Mutating a minibinder against a halobacterial UspA domain protein

The target is a UspA domain protein from Halobacteria, and the sequence used here may represent a single domain of it.

Target sequence: MYQVVVPIDTDEERAMRAVDYVMDLIAADGPVGDSDKLAVTIVNVFEEFTAVDEGSRVTSAELYDPDDLPTAVTVARDELEDAGIETEVVRCHGDPSDEIIEYADSVDADVLVVPTRKRSPVGKAVFGSVTQNMILGTNRPVAVV

Starting minibinder, 68 residues: QPNAASDEETAFAMRQLRRRPPTSRVTLDIPASFSEDVIREQLADVPFRIRRKPDGRIELVIDFRNRR

The predicted pose of the binder on its target:
């Protein structure tokens, strides 16, 4: 089973670029060639914060509804599942690059597919700090899409 | 577009708070990356105080007892 980890936030366009990449992997002429041979984990990471309510300290993980997924996440999941791809969604709270790498290690990911801003005004790819930190922090292949 | 991502994450966080609001006054310690403009927009109907701390993080105090 080829294991793909995809971090998805709230941006639908970036999410769909990651989905498109996965679809190319399972295409008949693609390197995997079959949806039954590939699994995707979507990692939805939020930065952690804390709150105090009447002296009780709670974290953002405790405040957030785990069933309330960003539209970008649900659309990506539905597209992958409609294509016959085994798909799991995981919610994390913490430092995005650390959480994504930790999860990729836990599933022994074959690749991290990272959607990022494809173009500056002059058409060059622009890496955010999370993408850069993932590339530097893992020995796993990173596909920046 | 780091700012666009921070705006969307801030709005998502505020929606979580507002869906099940505390019954009292809540104090939050929020990452520096969050958008003050989005917080002010999302909390226009409740009393709040907001302050950027010296370390760049945001202190937000919301009084849900006195909604408008």
């Amino acid at each position: 089973m080829y294991q793909v980890v995809v971090p998805i936030d709230t941006d639908e366009e970036r999410a769909m670029r990651a989905v498109d990449y996965v679809m190319d992997l399972i295409a008949a002429d693609g390197p995997v060639g079959d949806s039954d041979k590939l699994a995707v984990t979507i990692v939805n990471v939020f930065e952690e914060f804390t709150a105090v309510d009447e002296g009780s300290r709670v974290t953002s993980a405790e405040l957030y509804d785990p069933d309330d997924l960003p539209t970008a996440v649900t659309v990506a999941r539905d597209e992958l599942e409609d294509a016959g791809i085994e798909t799991e969604v995981v919610r994390c709270h913490g430092d995005p690059s650390d959480e994504i790498i930790e999860y990729a290690d836990s599933v022994d990911a074959d690749v991290l597919v990272v959607p990022t801003r494809k173009r500056s005004p002059v058409g060059k790819a622009v890496f955010g700090s999370v993408t850069q930190n993932m590339i530097l922090g893992t020995n796993r292949p990173v596909a920046v899409v | 577009q780091p700012n666009a991502a921070s705006d969307e994450e801030t709005a998502f966080a505020m929606r979580q708070l507002r869906r099940r609001p505390p019954t009292s006054r809540v104090t939050l310690d929020i990452p520096a990356s969050f958008s003050e403009d989005v917080i002010r927009e999302q909390l226009a109907d409740v009393p709040f105080r907001i302050r950027r701390k010296p370390d760049g993080r945001i202190e937000l105090v919301i009084d849900f007892r006195n909604r408008r």

The site on the target combines nonpolar and aromatic residues, including F46, F49, A51, L63, Y64 and P70, with the acidic E47, D53, D65 and D68. The binder meets it with its first helix, its first strand and nearby loops. All structures and outcomes below are computed predictions, and none has been checked in the laboratory. Each mutant is made from the best design so far, called the incumbent, and compared with it. Mutations always refer to the binder.

Binder Q16, in the first helix, lies against target Y64 and hydrogen bonds to target D68 and the backbone of D65. What does Q16H do?

Result: It is expected to reduce affinity greatly. No reliable bound arrangement emerges. Histidine is shorter and stiffer than glutamine, so it probably cannot reproduce those hydrogen bonds.

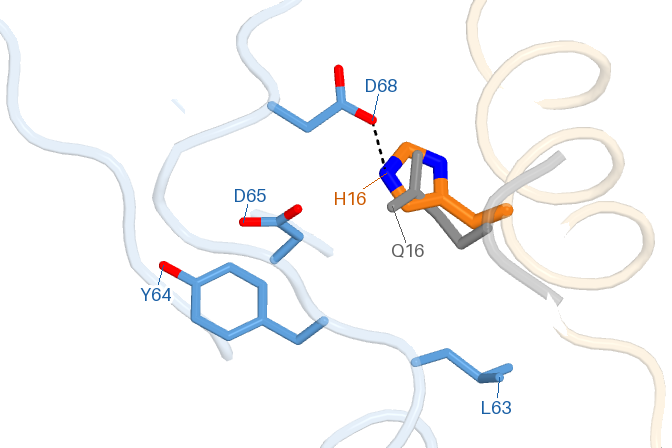
Q16H beside target L63, Y64, D65 and D68, with the old side chain gray, the new one orange and target residues blue. The close-ups each come from a single predicted structure, whose polar contacts are dashed; the text counts only contacts that most of the models share.

Q16R changes the same hydrogen bonding glutamine, while R25L replaces a strand arginine that grazes target V52, D53 and E54. How does this pair fare?

Result: A large loss of affinity is expected, and the binder cannot be placed with confidence. Arginine may fit poorly where the amide sat despite its complementary charge, although R25L could also contribute.

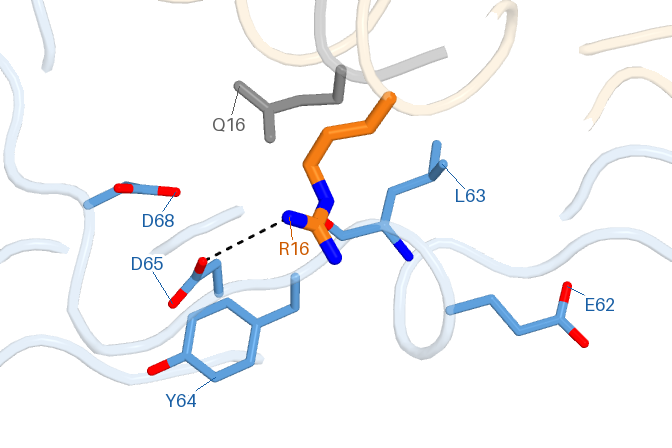
Q16R with target E62, L63, Y64, D65 and D68.

Binder T23 sits in the loop between helix and strand, just brushing target E54. What follows from T23N?

Result: The mutation is expected to enhance affinity, and this mutant becomes the incumbent. Asparagine touches target E54 just as lightly, so the contacts do not explain the gain.

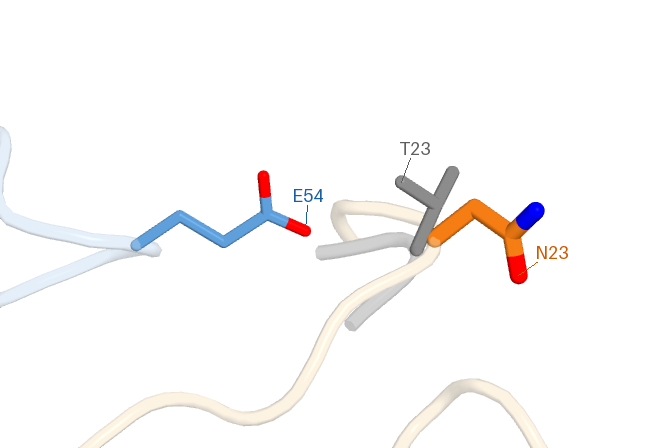
T23N near target E54.

Binder R15, in the helix, forms a salt bridge with target D68, and binder P31, in a loop, rests on target E47 and F49. What happens with R15H and P31S?

Result: Together they are expected to reduce affinity sharply. The complex has no dependable pose. A mostly neutral histidine would weaken the charge pairing, and serine offers less packing surface than proline, so either could be responsible.

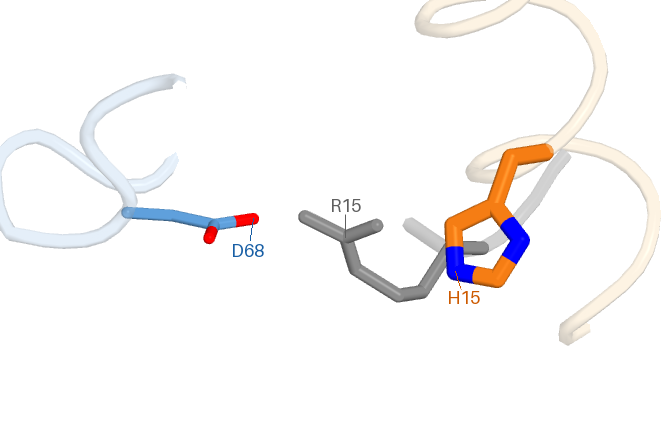
R15H near target D68.

Binder P21, in the loop after the helix, has no lasting contact with the target. How does P21Y compare?

Result: Affinity is expected to rise, and P21Y is carried forward with T23N. The tyrosine lies against target A51 and D53. Binder V26 gains packing with target A51 and binder E8 with target T10, while binder P22 loses its contact with target D53. The larger ring probably covers surface that proline could not reach.

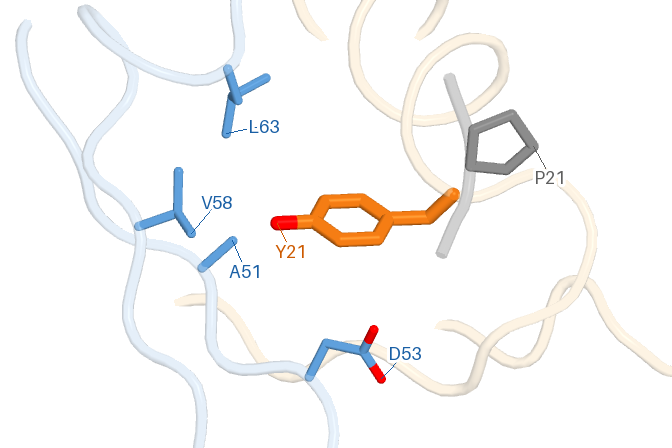
P21Y with target A51, D53, V58 and L63.

In the incumbent, helix residue R19 only skims target D65, while loop residue F34 leans on target F49. What is the effect of R19M with F34V?

Result: This mutant is expected to reduce affinity substantially. Its placement is uncertain. Losing a positive charge near an acidic patch and losing an aromatic contact are both plausible causes.

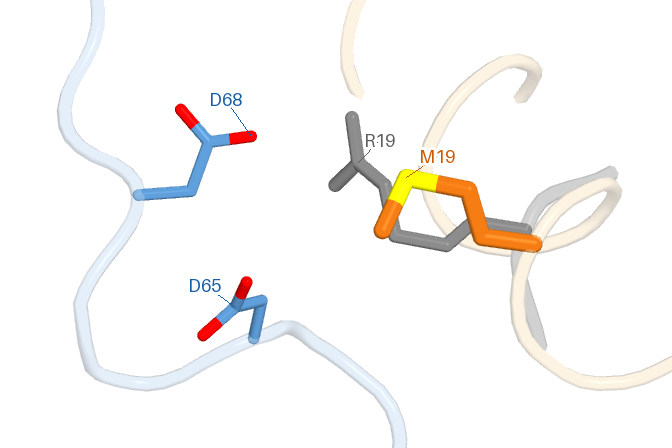
R19M, with the mutant laid onto the earlier design's pose, near target D65 and D68.

Binder D29, in the strand, shares a backbone hydrogen bond with target T50, and binder P31 contacts target E47 and F49. What do D29S and P31H do together?

Result: They are expected to reduce affinity. S29 only grazes target F49 and T50, H31 packs against target E47 alone, and binder S33 loses its hydrogen bond to that glutamate. Serine has the same backbone groups as aspartate, so the missing bond at position 29 suggests a local shift of the chain.

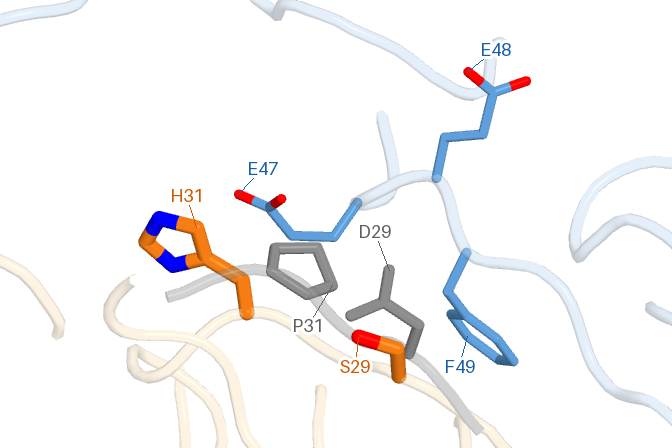
P31H and D29S with target E47, E48 and F49.

Binder N3, near the amino terminus, lightly touches target R117, and binder F34 sits against target F49. How do N3R and F34K perform?

Result: Lower affinity is expected. K34 makes a salt bridge with target E47 in place of the aromatic contact, and R3 has no stable partner. In the helix, A13 loses packing with target F49, while E9 takes over from E8 against target T10 and loses its hydrogen bond to the target E47 backbone. The new charge pair apparently cannot offset these changes.

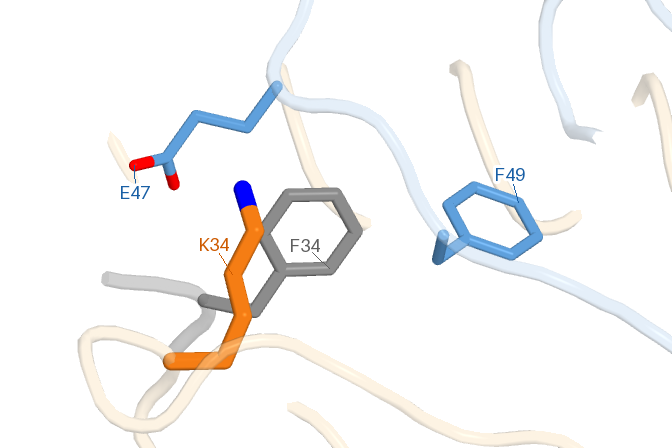
F34K with target E47 and F49.

Binder F12, in the helix, nestles among target F46, Y64, D68, L69 and P70. What if F12Y is combined with D29S, at the strand position bonded to the target T50 backbone?

Result: The pair is expected to reduce affinity greatly. Y12 hydrogen bonds to target D68 and the D65 backbone, but keeps packing only with Y64 and D68. S29 again loses the backbone bond, binder Y21 and V26 lose target A51, and binder P31 loses target F49. The hydroxyl may draw the ring from its nonpolar seat, though its effect is not isolated.

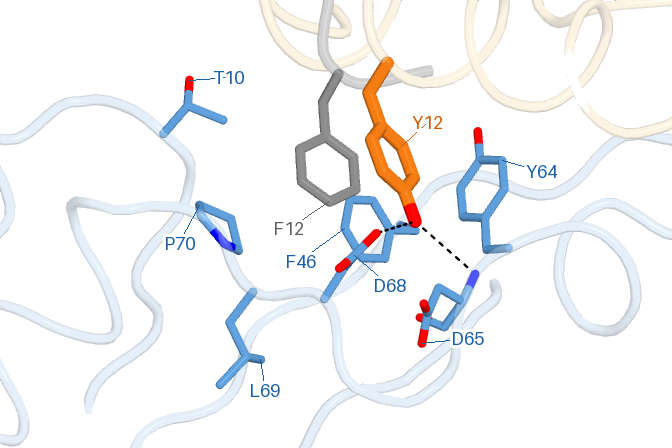
F12Y among target F46, Y64, D65, D68, L69 and P70.

Binder R20, at the helix's end, brushes target V58 and L63, and binder L28, in the strand, lies on target F49 and A51. What comes of R20V with L28Y?

Result: A steep fall in affinity is expected, with no trustworthy pose. Tyrosine may be too bulky for the leucine's space, and valine is a poor helix former, but their effects cannot be separated.

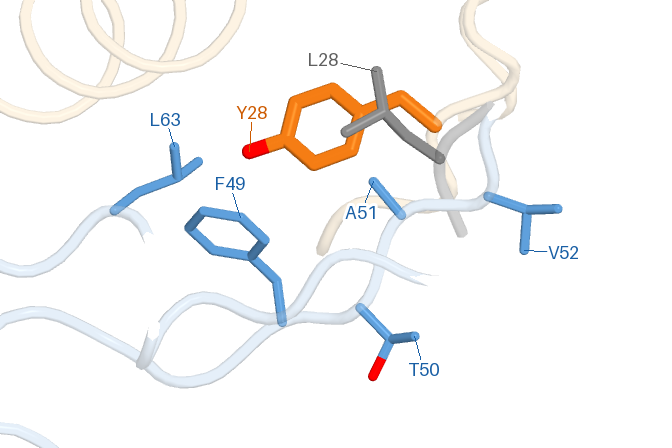
L28Y with target F49, T50, A51, V52 and L63.

Binder Q1 makes no persistent contact with the target. What does Q1G change?

Result: Affinity is expected to stay about the same, and the incumbent is kept. Glycine also finds no partner, as might be expected at a loose chain end.

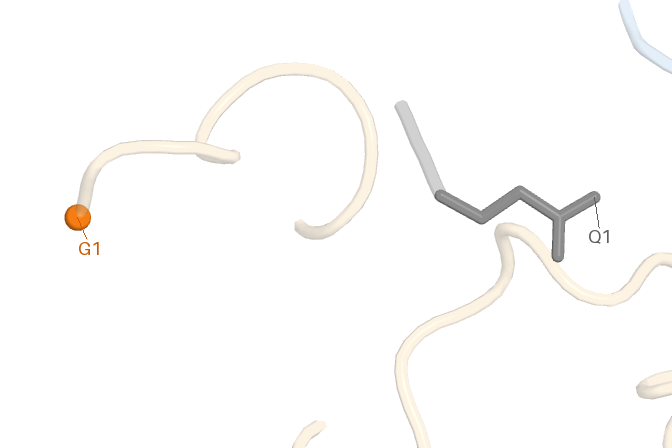
Q1G, with the old binder laid onto the new pose and no target residue close enough to draw.

Within the binder helix, E8 rests against target T10 and R20 skims target V58 and L63. How do E8H and R20W fare?

Result: They are expected to reduce affinity by a wide margin. No bound arrangement is convincing enough to reveal why. Crowding by tryptophan is possible, and the arginine itself may matter, since both mutants lacking it fare badly, though each carries another mutation.

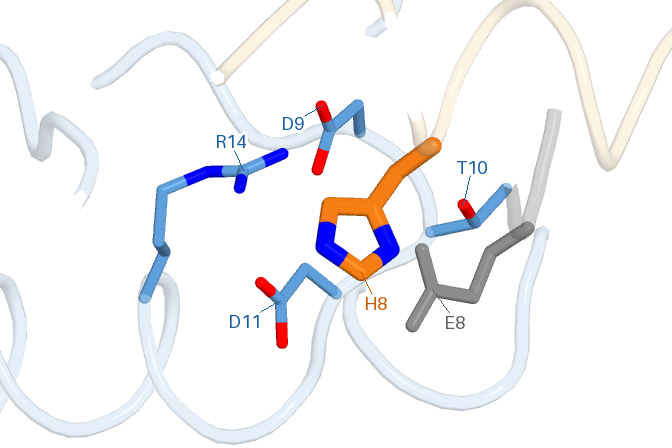
E8H near target D9, T10, D11 and R14.

The ring of binder F12 contacts target F46, Y64, D68, L69 and P70. What does F12L do by itself?

Result: This single mutation is expected to reduce affinity greatly. Leucine retains packing only with target F46 and P70, while binder A5 gains contact with target D9. Hydrophobicity alone seems insufficient here, and the pocket probably needs the broad, flat phenyl ring.

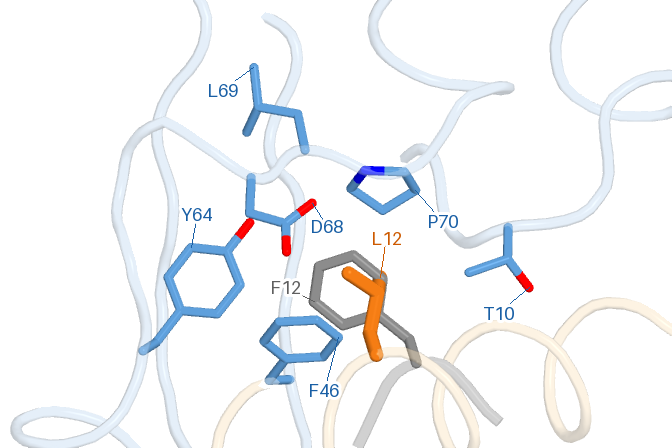
F12L among target F46, Y64, D68, L69 and P70.

Binder E8, in the helix, contacts target T10, and binder I30, in the strand, contacts target F49. What is the outcome of E8G with I30L?

Result: The combination is expected to enhance affinity, and both mutations join T23N and P21Y in the incumbent. G8 scarcely reaches target T10, L30 still lies on target F49, and binder F12 loses packing with target L69. These contacts offer no clear explanation. Leucine might fit the ring better, or removing glutamate might ease repulsion from an acidic surface.

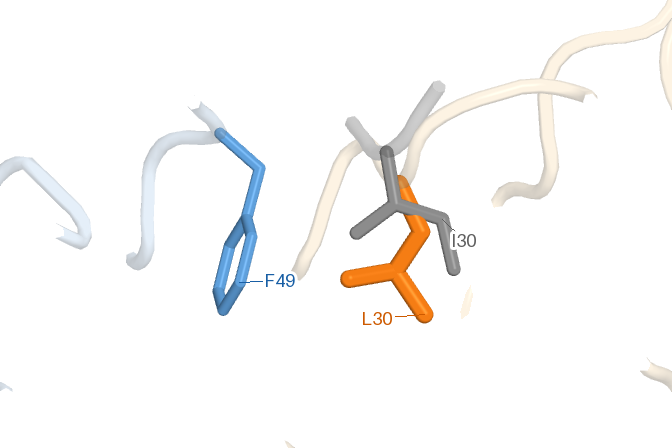
I30L beside target F49.

Binder R25 now grazes target V52 and D53, while binder P31 sits on target E47 and F49. What follows from R25Y and P31A?

Result: Much weaker affinity is expected. The pose shifts, Y25 only brushes target V52, D53 and E54, and A31 hardly reaches target E47. Binder F34 gains packing with that glutamate, but binder V26 loses target A51. Every mutant replacing P31 has lost ground, which suggests that its rigid ring helps, although it is never changed alone.

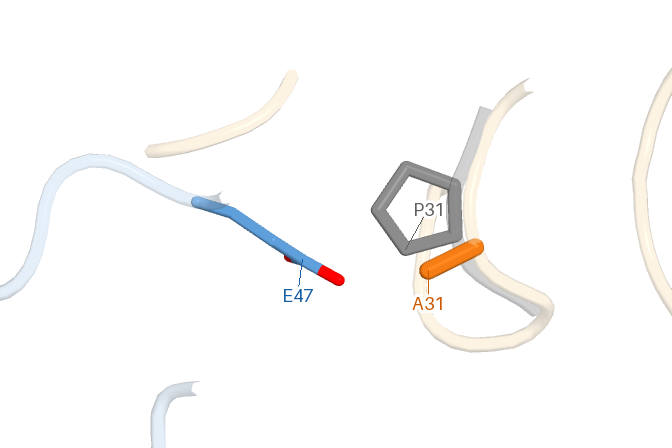
P31A near target E47, with the old binder laid onto the new pose.

Binder Q1 still lacks a stable target contact. How does Q1G behave in the present incumbent?

Result: Essentially unchanged affinity is expected, so the mutation is not retained. G1 grazes target R117 and binder F12 regains target L69, apparently to little effect.

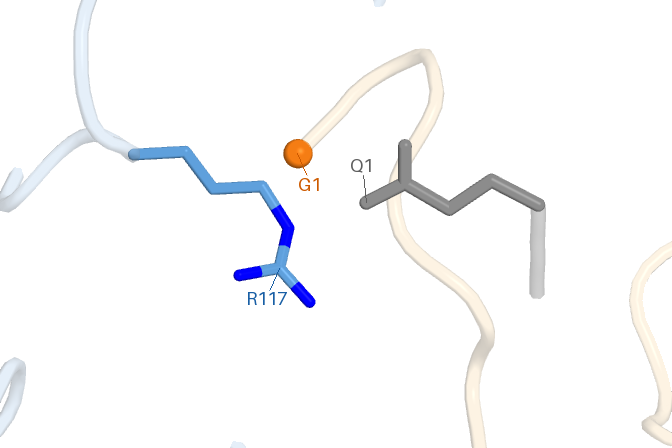
Q1G near target R117, with the old binder laid onto the new pose.

In the binder helix, A5 lightly touches target D9, T10, R14 and R117, and L17 packs against target F49 and L63. What do A5G and L17K do?

Result: They are expected to reduce affinity severely. The binder adopts a different pose, in which neither new residue holds a target contact. Lysine would be costly to bury against nonpolar side chains, and glycine may also loosen the helix.

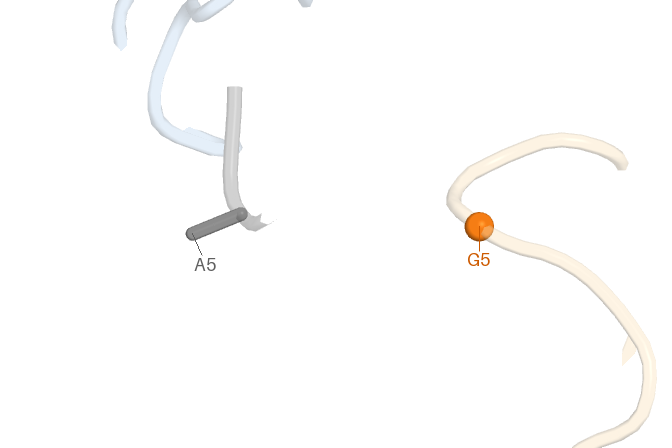
A5G, with the old binder laid onto the new pose and no target residue close enough to draw.

Binder G8 just reaches target T10, and binder L17 lies against target F49 and L63. What happens with G8L and L17P?

Result: A large drop in affinity is expected. The binder sits differently, with L8 against target A125 and F127, outside the original site, and P17 without a steady partner. Proline probably disturbs the helix as well as removing the leucine's packing, though G8L may share responsibility.

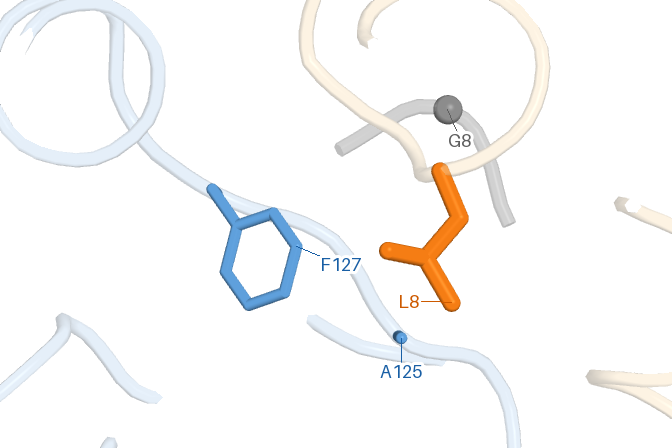
G8L with target A125 and F127, the old binder laid onto the new pose.

The best design of the series carries E8G, P21Y, T23N and I30L. Together these are expected to enhance affinity greatly over the starting design, and the interface is predicted with confidence.

Final sequence: QPNAASDGETAFAMRQLRRRYPNSRVTLDLPASFSEDVIREQLADVPFRIRRKPDGRIELVIDFRNRR

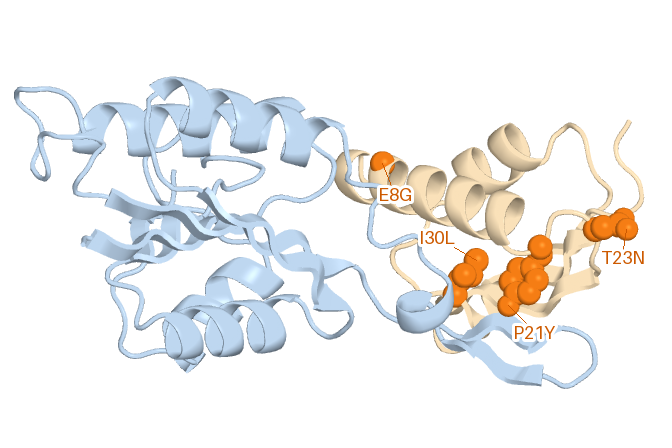
The whole final complex, with the target pale blue, the binder pale orange and side chains that differ from the start as orange spheres.

The predictions favor a binder helix with phenylalanine at 12, against target F46, Y64 and P70, and glutamine at 16, hydrogen bonding to target D68 and the D65 backbone. In the following loop they favor tyrosine at 21, covering target A51 and D53, and asparagine at 23, for reasons that remain unclear. Single mutations support each of these choices.

With less certainty, because the evidence comes from paired mutations, they favor surrounding target F49 with nonpolar binder residues L17, L28, L30, P31 and F34. They also favor keeping binder R15 paired with target D68, retaining the helix's R19 and R20, and holding the binder strand alongside target T50 to V52. Binder position 8 can accept glycine alongside I30L. Changes to avoid include shrinking or hydroxylating the ring at 12, replacing the amide at 16, putting proline into the helix, and introducing charged or poorly sized side chains around target F49. In these predictions, mutants that trade nonpolar packing for a new salt bridge or hydrogen bond come out behind.